What antibody substitutions teach about binding an F5/8 type C domain-containing protein

The target was an F5/8 type C domain-containing protein from Halobacteria.

Target sequence: MTRSVHTDEKTVDVTQSGVIDGTELEISKQELVALRTTENDAVTGDPEITLQASIDGTNWMDVATATGLELEILKEVPDPKVRATVSATASAGTLTLWISAL

Starting antibody Fv, numbered sequentially along each chain: VH: EVQLQESGAELVRPGTSVKMSCKAAGYTFTSYSMGWVKQRPGHGLEWIGDINIVNGKANYNEKFKGKATLTADTSSSTAYMQLSSLTSEDSALYYCARIRLGLVDLMDYWGQGTLVTVSA VL: DIVMTQSPASLSASVGETVTITCRASENIYIILTWYQQKQGKSPQLLVYNADNLEEGVPSRFSGSGSGTQFSLKINSLQPEDFGSYYCQHQVRKPLTFGTGTKLEIK

In silico complex, binder last:
Amino acid sequence: MTRSVHTDEKTVDVTQSGVIDGTELEISKQELVALRTTENDAVTGDPEITLQASIDGTNWMDVATATGLELEILKEVPDPKVRATVSATASAGTLTLWISAL
Amino acid sequence: EVQLQESGAELVRPGTSVKMSCKAAGYTFTSYSMGWVKQRPGHGLEWIGDINIVNGKANYNEKFKGKATLTADTSSSTAYMQLSSLTSEDSALYYCARIRLGLVDLMDYWGQGTLVTVSA
Amino acid sequence: DIVMTQSPASLSASVGETVTITCRASENIYIILTWYQQKQGKSPQLLVYNADNLEEGVPSRFSGSGSGTQFSLKINSLQPEDFGSYYCQHQVRKPLTFGTGTKLEIK
């Protein structure tokens, strides 16, 4: 078992769309990527989180999208870079987010 | 040091309800979730559900929906589980366990268990 | 639901022996498997997470391995305090089902 586990915790302001700072990971080819959220500050609305992947760090493609407050995304990603975005906003609140290559 | 003190053993009749408690100490209660697990001799461990302490939302094993109700009181750092419509199949040892929030749910500290005996 | 099956159901061994217990999942759980130890009359304790990571304070004679649907917990040089029951659990999706358990008894 040579997969690394990263448990970096981020607080995500779900009222702001775009790239979630500090979620970019360099991964080995064909790694399993896990992304999880829980509600932190009370959320009003249905935010959407998108896992993105990139070969070059400039061009990013959506590979998984989920809505809700307690999200669990588990995806094998062939590209060397991944990150998370807020792709649909809520009117208030924050989530705690974890992202890792497993 | 982390401590989860569960309420004492219960001897109850079929068809009644019981509410057990799990008092947390030694950590910030709102920074963790709480899980509940059933153990019967010969049946191992069964995941009942968990509760997010911050927002009060619970997730249940479908087997226990309608049977178990999970709540929490942040002012007293106490989680609760109520079991309803008790039958002999509900006789068991019930654990609360602190859930370390992260990529996965890790039940890192467990209470001593509440023994429930349902007897006619 | 993901069904977790452990083998053997019970095992007798002597202090100083090395034992391996296994856990099988009914579907791919990747490496998202946790092991717990329950000593007789005590609460379960977290032992291994994500298949091969030892929880802080767990002796290095314990090691976990596996991925996909097949997992093992190995205990080198058994000590008297290692006897009890061992349970695996997956955390891919709820319900977070436990394995059937393995009872490790002193011979």

Every structure and outcome here came from modelling and comparing interfaces, not from measurement.

1. The first design combined VH D105T with VL Y30H/A51E. VH Asp105 had formed a salt bridge with target Arg36, VL Tyr30 had rested on target Leu32, Leu74 and Glu76, and VL Ala51 had no steady partner. The design was predicted to bind far worse than the starting antibody, which remained the incumbent. It could not be placed reliably, perhaps because it lost both a charge pair and some aromatic surface.

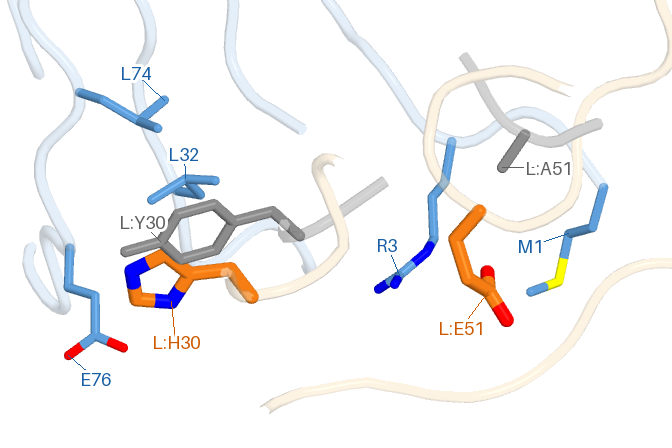
VL Y30H/A51E near target Leu32, Leu74 and Glu76, with old side chains gray, new ones orange and target residues blue. Throughout, dashed lines are the polar contacts of just the one model drawn; only those that persist from model to model count as bonds in the text.

2. VH L103M and VL N50V changed a leucine lying against target Ala34, Trp98, Ser100 and Leu102, and an asparagine grazing target Val5. Predicted binding was about the same, and the incumbent stayed. VH Met103 met target Val5, Ser100 and Leu102, while VL Tyr30 lost target Leu74. One flexible hydrophobic side chain apparently stood in for another.

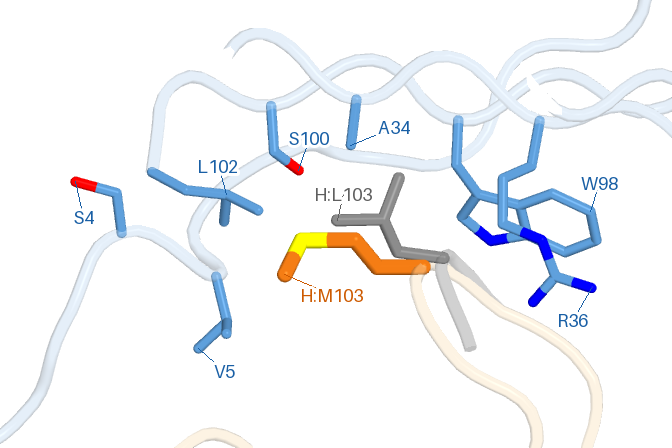
VH L103M among target Val5, Ala34, Trp98, Ser100 and Leu102.

3. VH G102S came with VL Y30K/A51L. The glycine's backbone had hydrogen-bonded to target Arg36, the tyrosine had covered target Leu32 and Leu74, and the alanine had no lasting contact. This was expected to be a much weaker binder. No dependable pose emerged; lysine may have been a poor replacement for a ring lying on leucines.

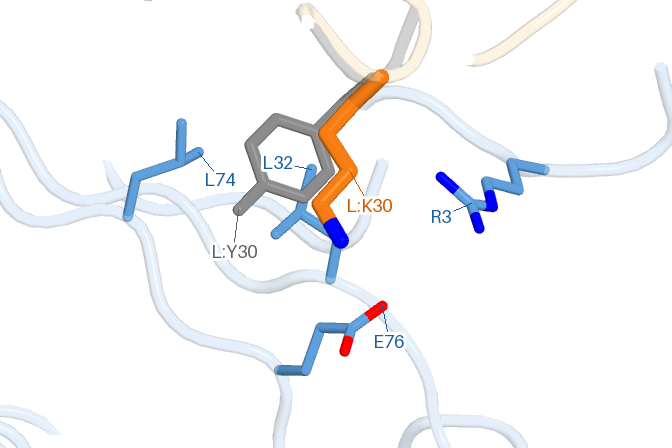
VL Y30K, overlaid on the incumbent's pose, near target Leu32, Leu74 and Glu76.

4. VH D105Q and VL Y30M altered the partner of target Arg36 and the ring over target Leu32, Leu74 and Glu76. By the model, binding became far less likely, with no clear placement. Glutamine lacks aspartate's charge and methionine lacks tyrosine's flat face, so either could have been responsible.

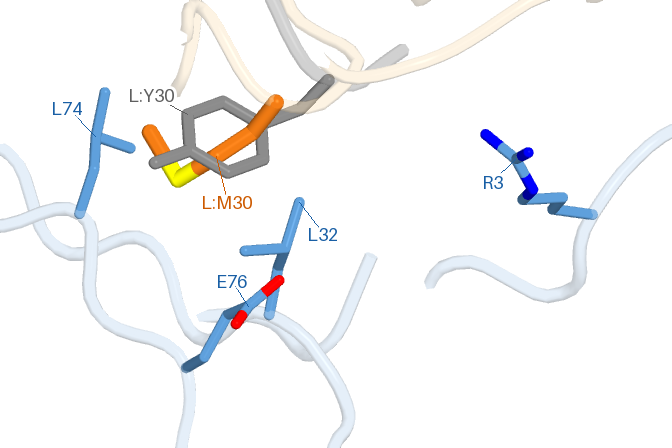
VL Y30M beside target Leu32, Leu74 and Glu76.

5. VH D105F and VL I32N replaced the same aspartate and an isoleucine touching target Leu74 and Leu102. Together they were predicted to diminish binding sharply. The pose was uncertain, but both plausibly mismatched their surroundings, offering an uncharged ring to arginine and a polar amide to leucines.

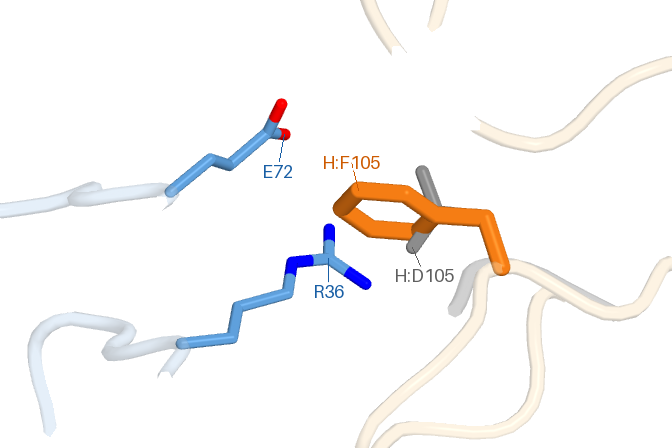
VH D105F, overlaid on the incumbent's pose, near target Arg36 and Glu72.

6. VH L101Q/V104L changed CDR-H3, where the leucine had leaned on target Trp98 and the valine had brushed target Arg36. The design was predicted to bind better and became the incumbent. Both new side chains touched the target only lightly, but neighboring VH Leu103 gained contact with target Leu35 and a backbone hydrogen bond to target Arg36. The benefit may have come from reseating the loop.

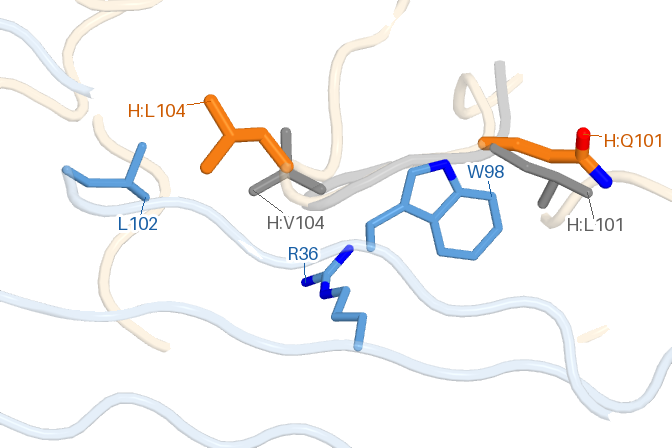
VH L101Q/V104L with target Arg36, Trp98 and Leu102.

7. VH L104N and VL I31V replaced a leucine skimming target Arg36 and Leu102 and an isoleucine pressed against that same Leu102. A far weaker binder than the new incumbent was expected. No trustworthy complex formed in the model, possibly because both substitutions withdrew hydrophobic surface from one patch.

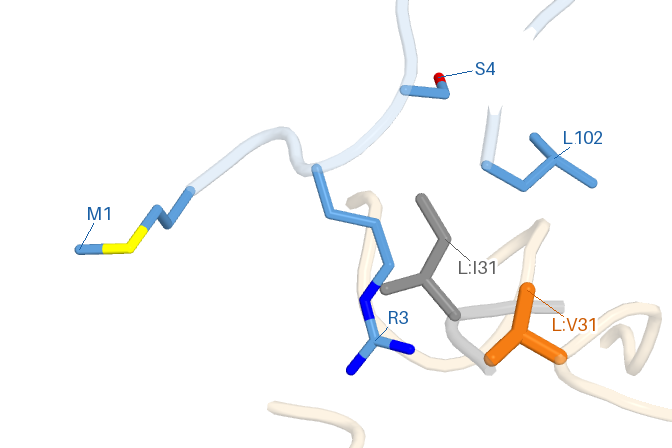
VL I31V near target Met1, Arg3, Ser4 and Leu102.

8. In VH V54I/L103F, the valine had lacked a steady partner, whereas the leucine had nestled against target Ala34, Leu35, Arg36 and Trp98. Binding was predicted to be much worse, and the pose was unresolved. A rigid phenyl ring may not have fitted where methionine had earlier been tolerated.

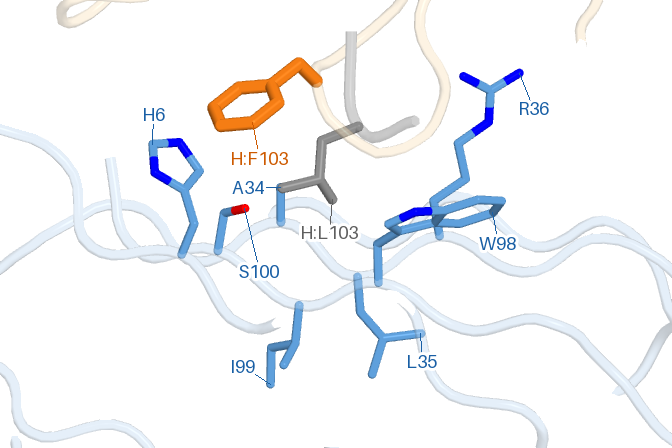
VH L103F among target Ala34, Leu35, Arg36 and Trp98.

9. VH G102E joined VL I32M/N50D. The glycine's backbone had bonded to target Arg36, the isoleucine had lain on target Leu102, and the asparagine had grazed target Arg3 and Leu102. The set was predicted to boost binding greatly and was carried forward as the incumbent. The pose shifted: VL Asp50 hydrogen-bonded to target Ser4 and His6, VH Glu102 made a backbone hydrogen bond to that histidine, and VL Met32 stayed on target Leu102. VH Leu103 moved onto target His6, VH Gln101 took over the backbone bonding to target Arg36, and VH Lys57 formed a salt bridge with target Glu39. A polar network on the target's N-terminal loop, with aspartate as a good hydrogen-bond acceptor, probably helped, although no substitution was tested alone.

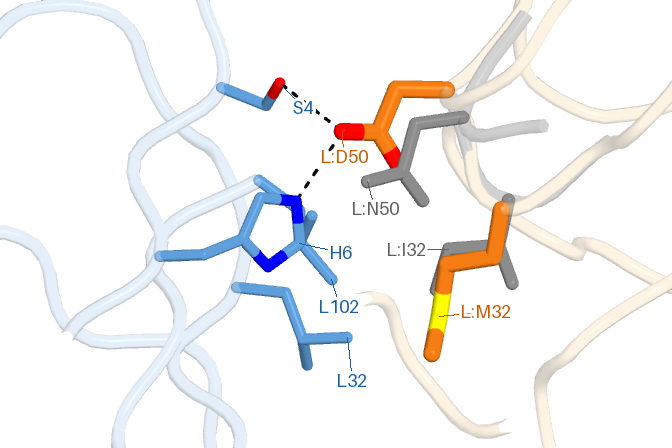
VL I32M/N50D with target Ser4, His6, Leu32 and Leu102.

10. VH N52Q/Q101Y came with VL N53T. VH Asn52 had skimmed target Thr38 and Glu39, VH Gln101 had engaged target Arg36 and Trp98, and VL Asn53 had hydrogen-bonded to target Ser4. The model judged the design far less likely to bind and gave it no reliable position. Tyrosine may have crowded CDR-H3, or threonine fallen short of the serine.

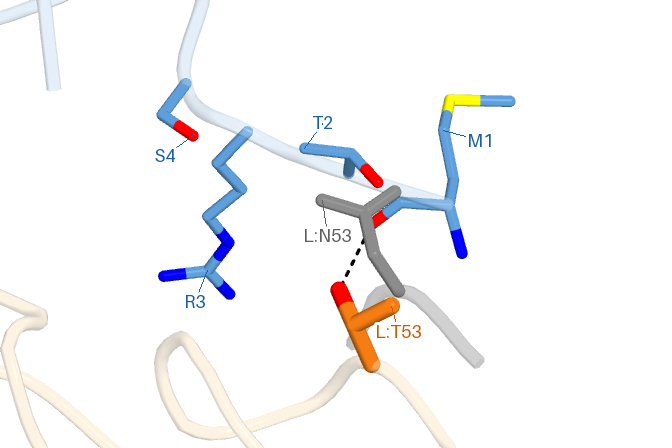
VL N53T beside target Met1, Thr2, Arg3 and Ser4.

11. VH K57R and VL K94H replaced the lysine paired with target Glu39 and another just reaching target Glu72. The result was expected to be a much weaker binder. Arginine retained the positive charge, and without a credible pose, contacts could not explain the loss.

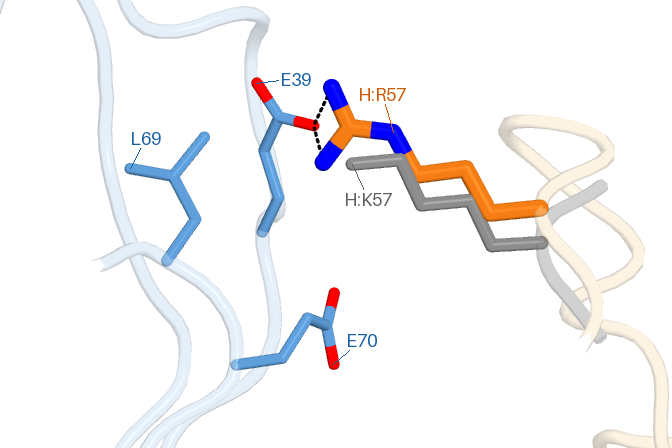
VH K57R near target Glu39, Leu69 and Glu70.

12. VH E102L and VL R93I exchanged the glutamate bonded to target His6 and an arginine brushing target Glu72. They were predicted to diminish binding severely, leaving the placement uncertain. A backbone hydrogen bond need not depend on the side chain, so the cause remained unclear.

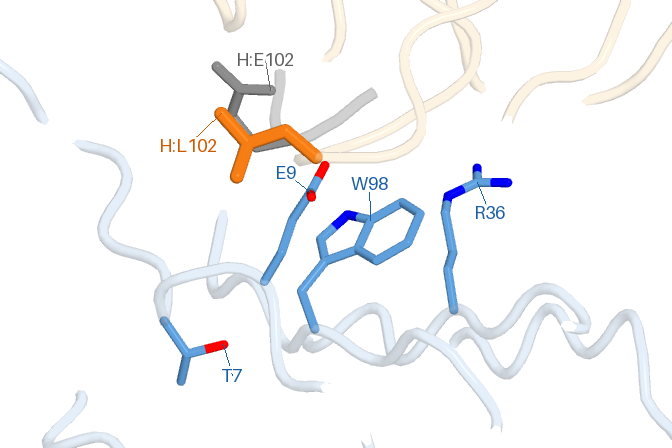
VH E102L near target Thr7, Glu9, Arg36 and Trp98.

13. VH N55V/D105E accompanied VL M32Y. The asparagine had grazed target Glu39 and Glu70, the aspartate had paired with target Arg36, and the methionine had covered target Leu102. The design was predicted to bind far worse, with no settled pose. Charge was conserved, so glutamate's extra length or tyrosine's bulk may have interfered.

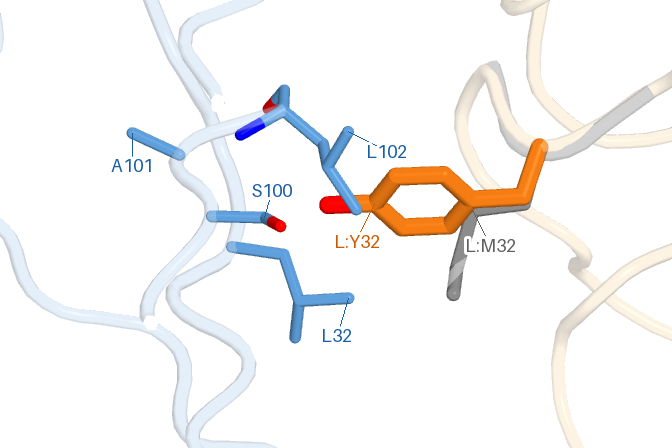
VL M32Y, overlaid on the incumbent's pose, near target Leu32, Ser100 and Leu102.

14. VH L103S was combined with VL Y30F/D50Q. The leucine had rested on target His6, the tyrosine had hydrogen-bonded to target Glu76, and the aspartate to target Ser4 and His6. By the model, this design was much less likely to bind. Its geometry was doubtful, but losing a hydrophobic side chain, a hydroxyl and a carboxylate plausibly loosened several contacts at once.

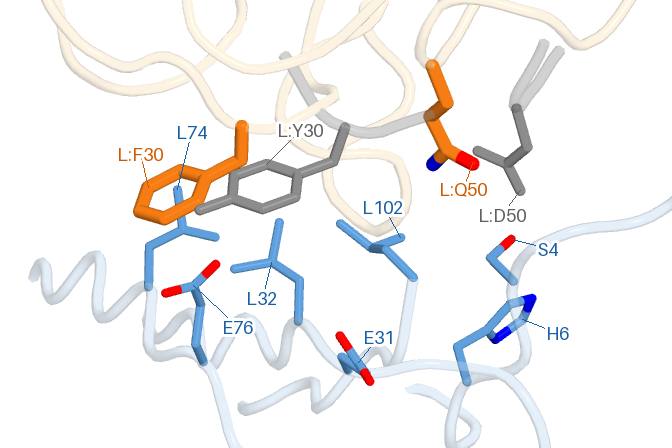
VL Y30F/D50Q with target Ser4, His6, Leu32 and Glu76.

15. VH E102K/L103M changed adjacent residues that both contacted target His6. A weaker binder was expected, though the drop was less steep than most. VH Met103 kept the histidine contact, and VH Lys102 paired with target Asp8 and lay against target Trp98. Other polar contacts appeared too, but VH Lys57 lost its salt bridge to target Glu39, which may have outweighed the gains.

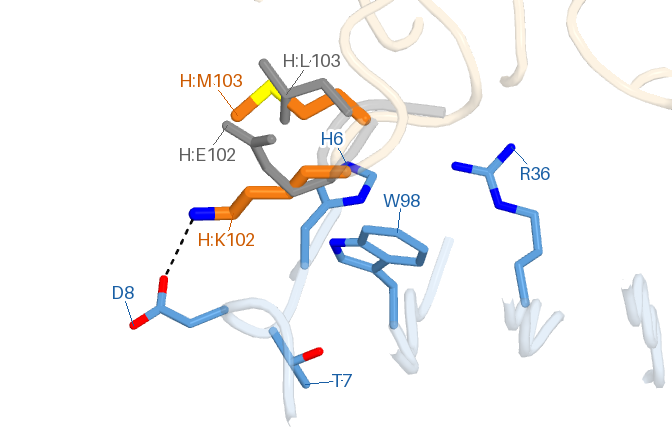
VH E102K/L103M with target His6, Asp8 and Trp98.

16. VH N52T came with VL I31V/D50Y. The asparagine had brushed target Thr38 and Glu39, the isoleucine had touched target Leu102, and the aspartate had bonded to target Ser4 and His6. Binding was predicted to be far worse. In a shifted pose, VL Tyr50 lay on target Val5 and Leu102, VL Val31 scarcely reached the target, and the VH links to target Glu39 and the His6 backbone bond disappeared. Hydrophobic contact apparently could not replace the polar network.

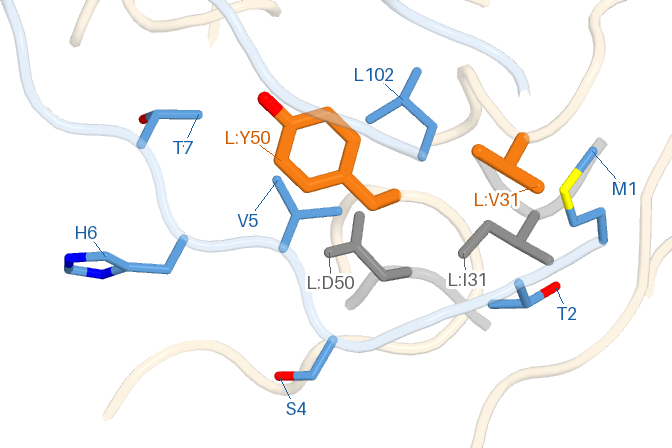
VL I31V/D50Y near target Ser4, Val5, His6 and Leu102.

17. VH E102T/L103W and VL D50Q replaced residues that all engaged target His6. The combination was predicted to diminish binding greatly, and no convincing arrangement emerged. Tryptophan may have been too bulky, while glutamine lacked aspartate's charge and short reach.

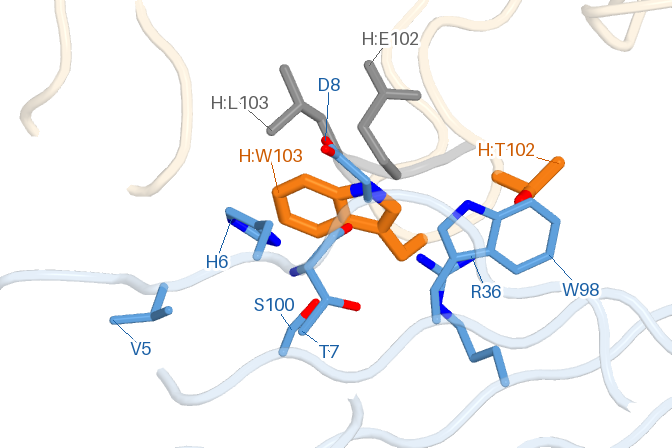
VH E102T/L103W, overlaid on the incumbent's pose, near target His6, Arg36 and Trp98.

Design 9 was the best overall, expected to be a far stronger binder than the start, with a moderately confident interface. It carried VH L101Q/G102E/V104L and VL I32M/N50D.

Final sequence: VH: EVQLQESGAELVRPGTSVKMSCKAAGYTFTSYSMGWVKQRPGHGLEWIGDINIVNGKANYNEKFKGKATLTADTSSSTAYMQLSSLTSEDSALYYCARIRQELLDLMDYWGQGTLVTVSA VL: DIVMTQSPASLSASVGETVTITCRASENIYIMLTWYQQKQGKSPQLLVYDADNLEEGVPSRFSGSGSGTQFSLKINSLQPEDFGSYYCQHQVRKPLTFGTGTKLEIK

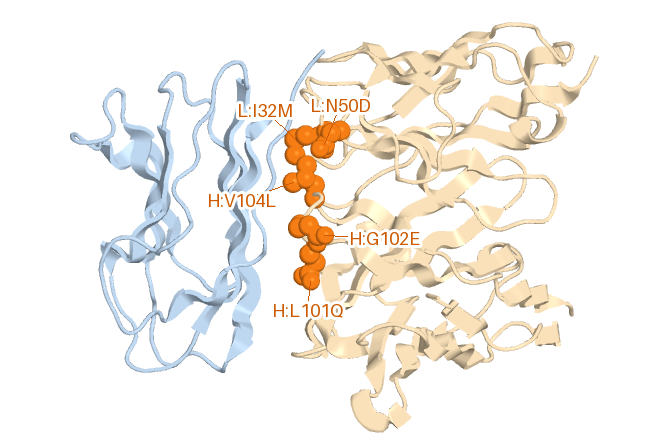
The final complex, with the target pale blue, the binder pale orange and side chains that differ from the start as orange spheres.

The predictions favored polar partners for the target's N-terminal loop: VL Asp50 at Ser4 and His6, VL Asn53 at Ser4, and VL Asp52 at Met1 and Thr2. They also favored charge pairs, VH Asp105 with target Arg36 and VH Lys57 with target Glu39. In CDR-H3, polar VH Gln101 and Glu102 made backbone hydrogen bonds, while VH Leu103 and Leu104 covered target His6. Medium-sized hydrophobic side chains at VL 31 and 32 suited target Leu102, and VL Tyr30 offered both a ring for target Leu32 and a hydrogen bond to target Glu76.

The predictions disfavored designs that replaced VH Asp105, VL Tyr30 or VL Asp50, put aromatics at VH 101, VH 103 or VL 32, or thinned the hydrophobic cover of target Leu102. Because substitutions always came in groups, each of these preferences remained an inference.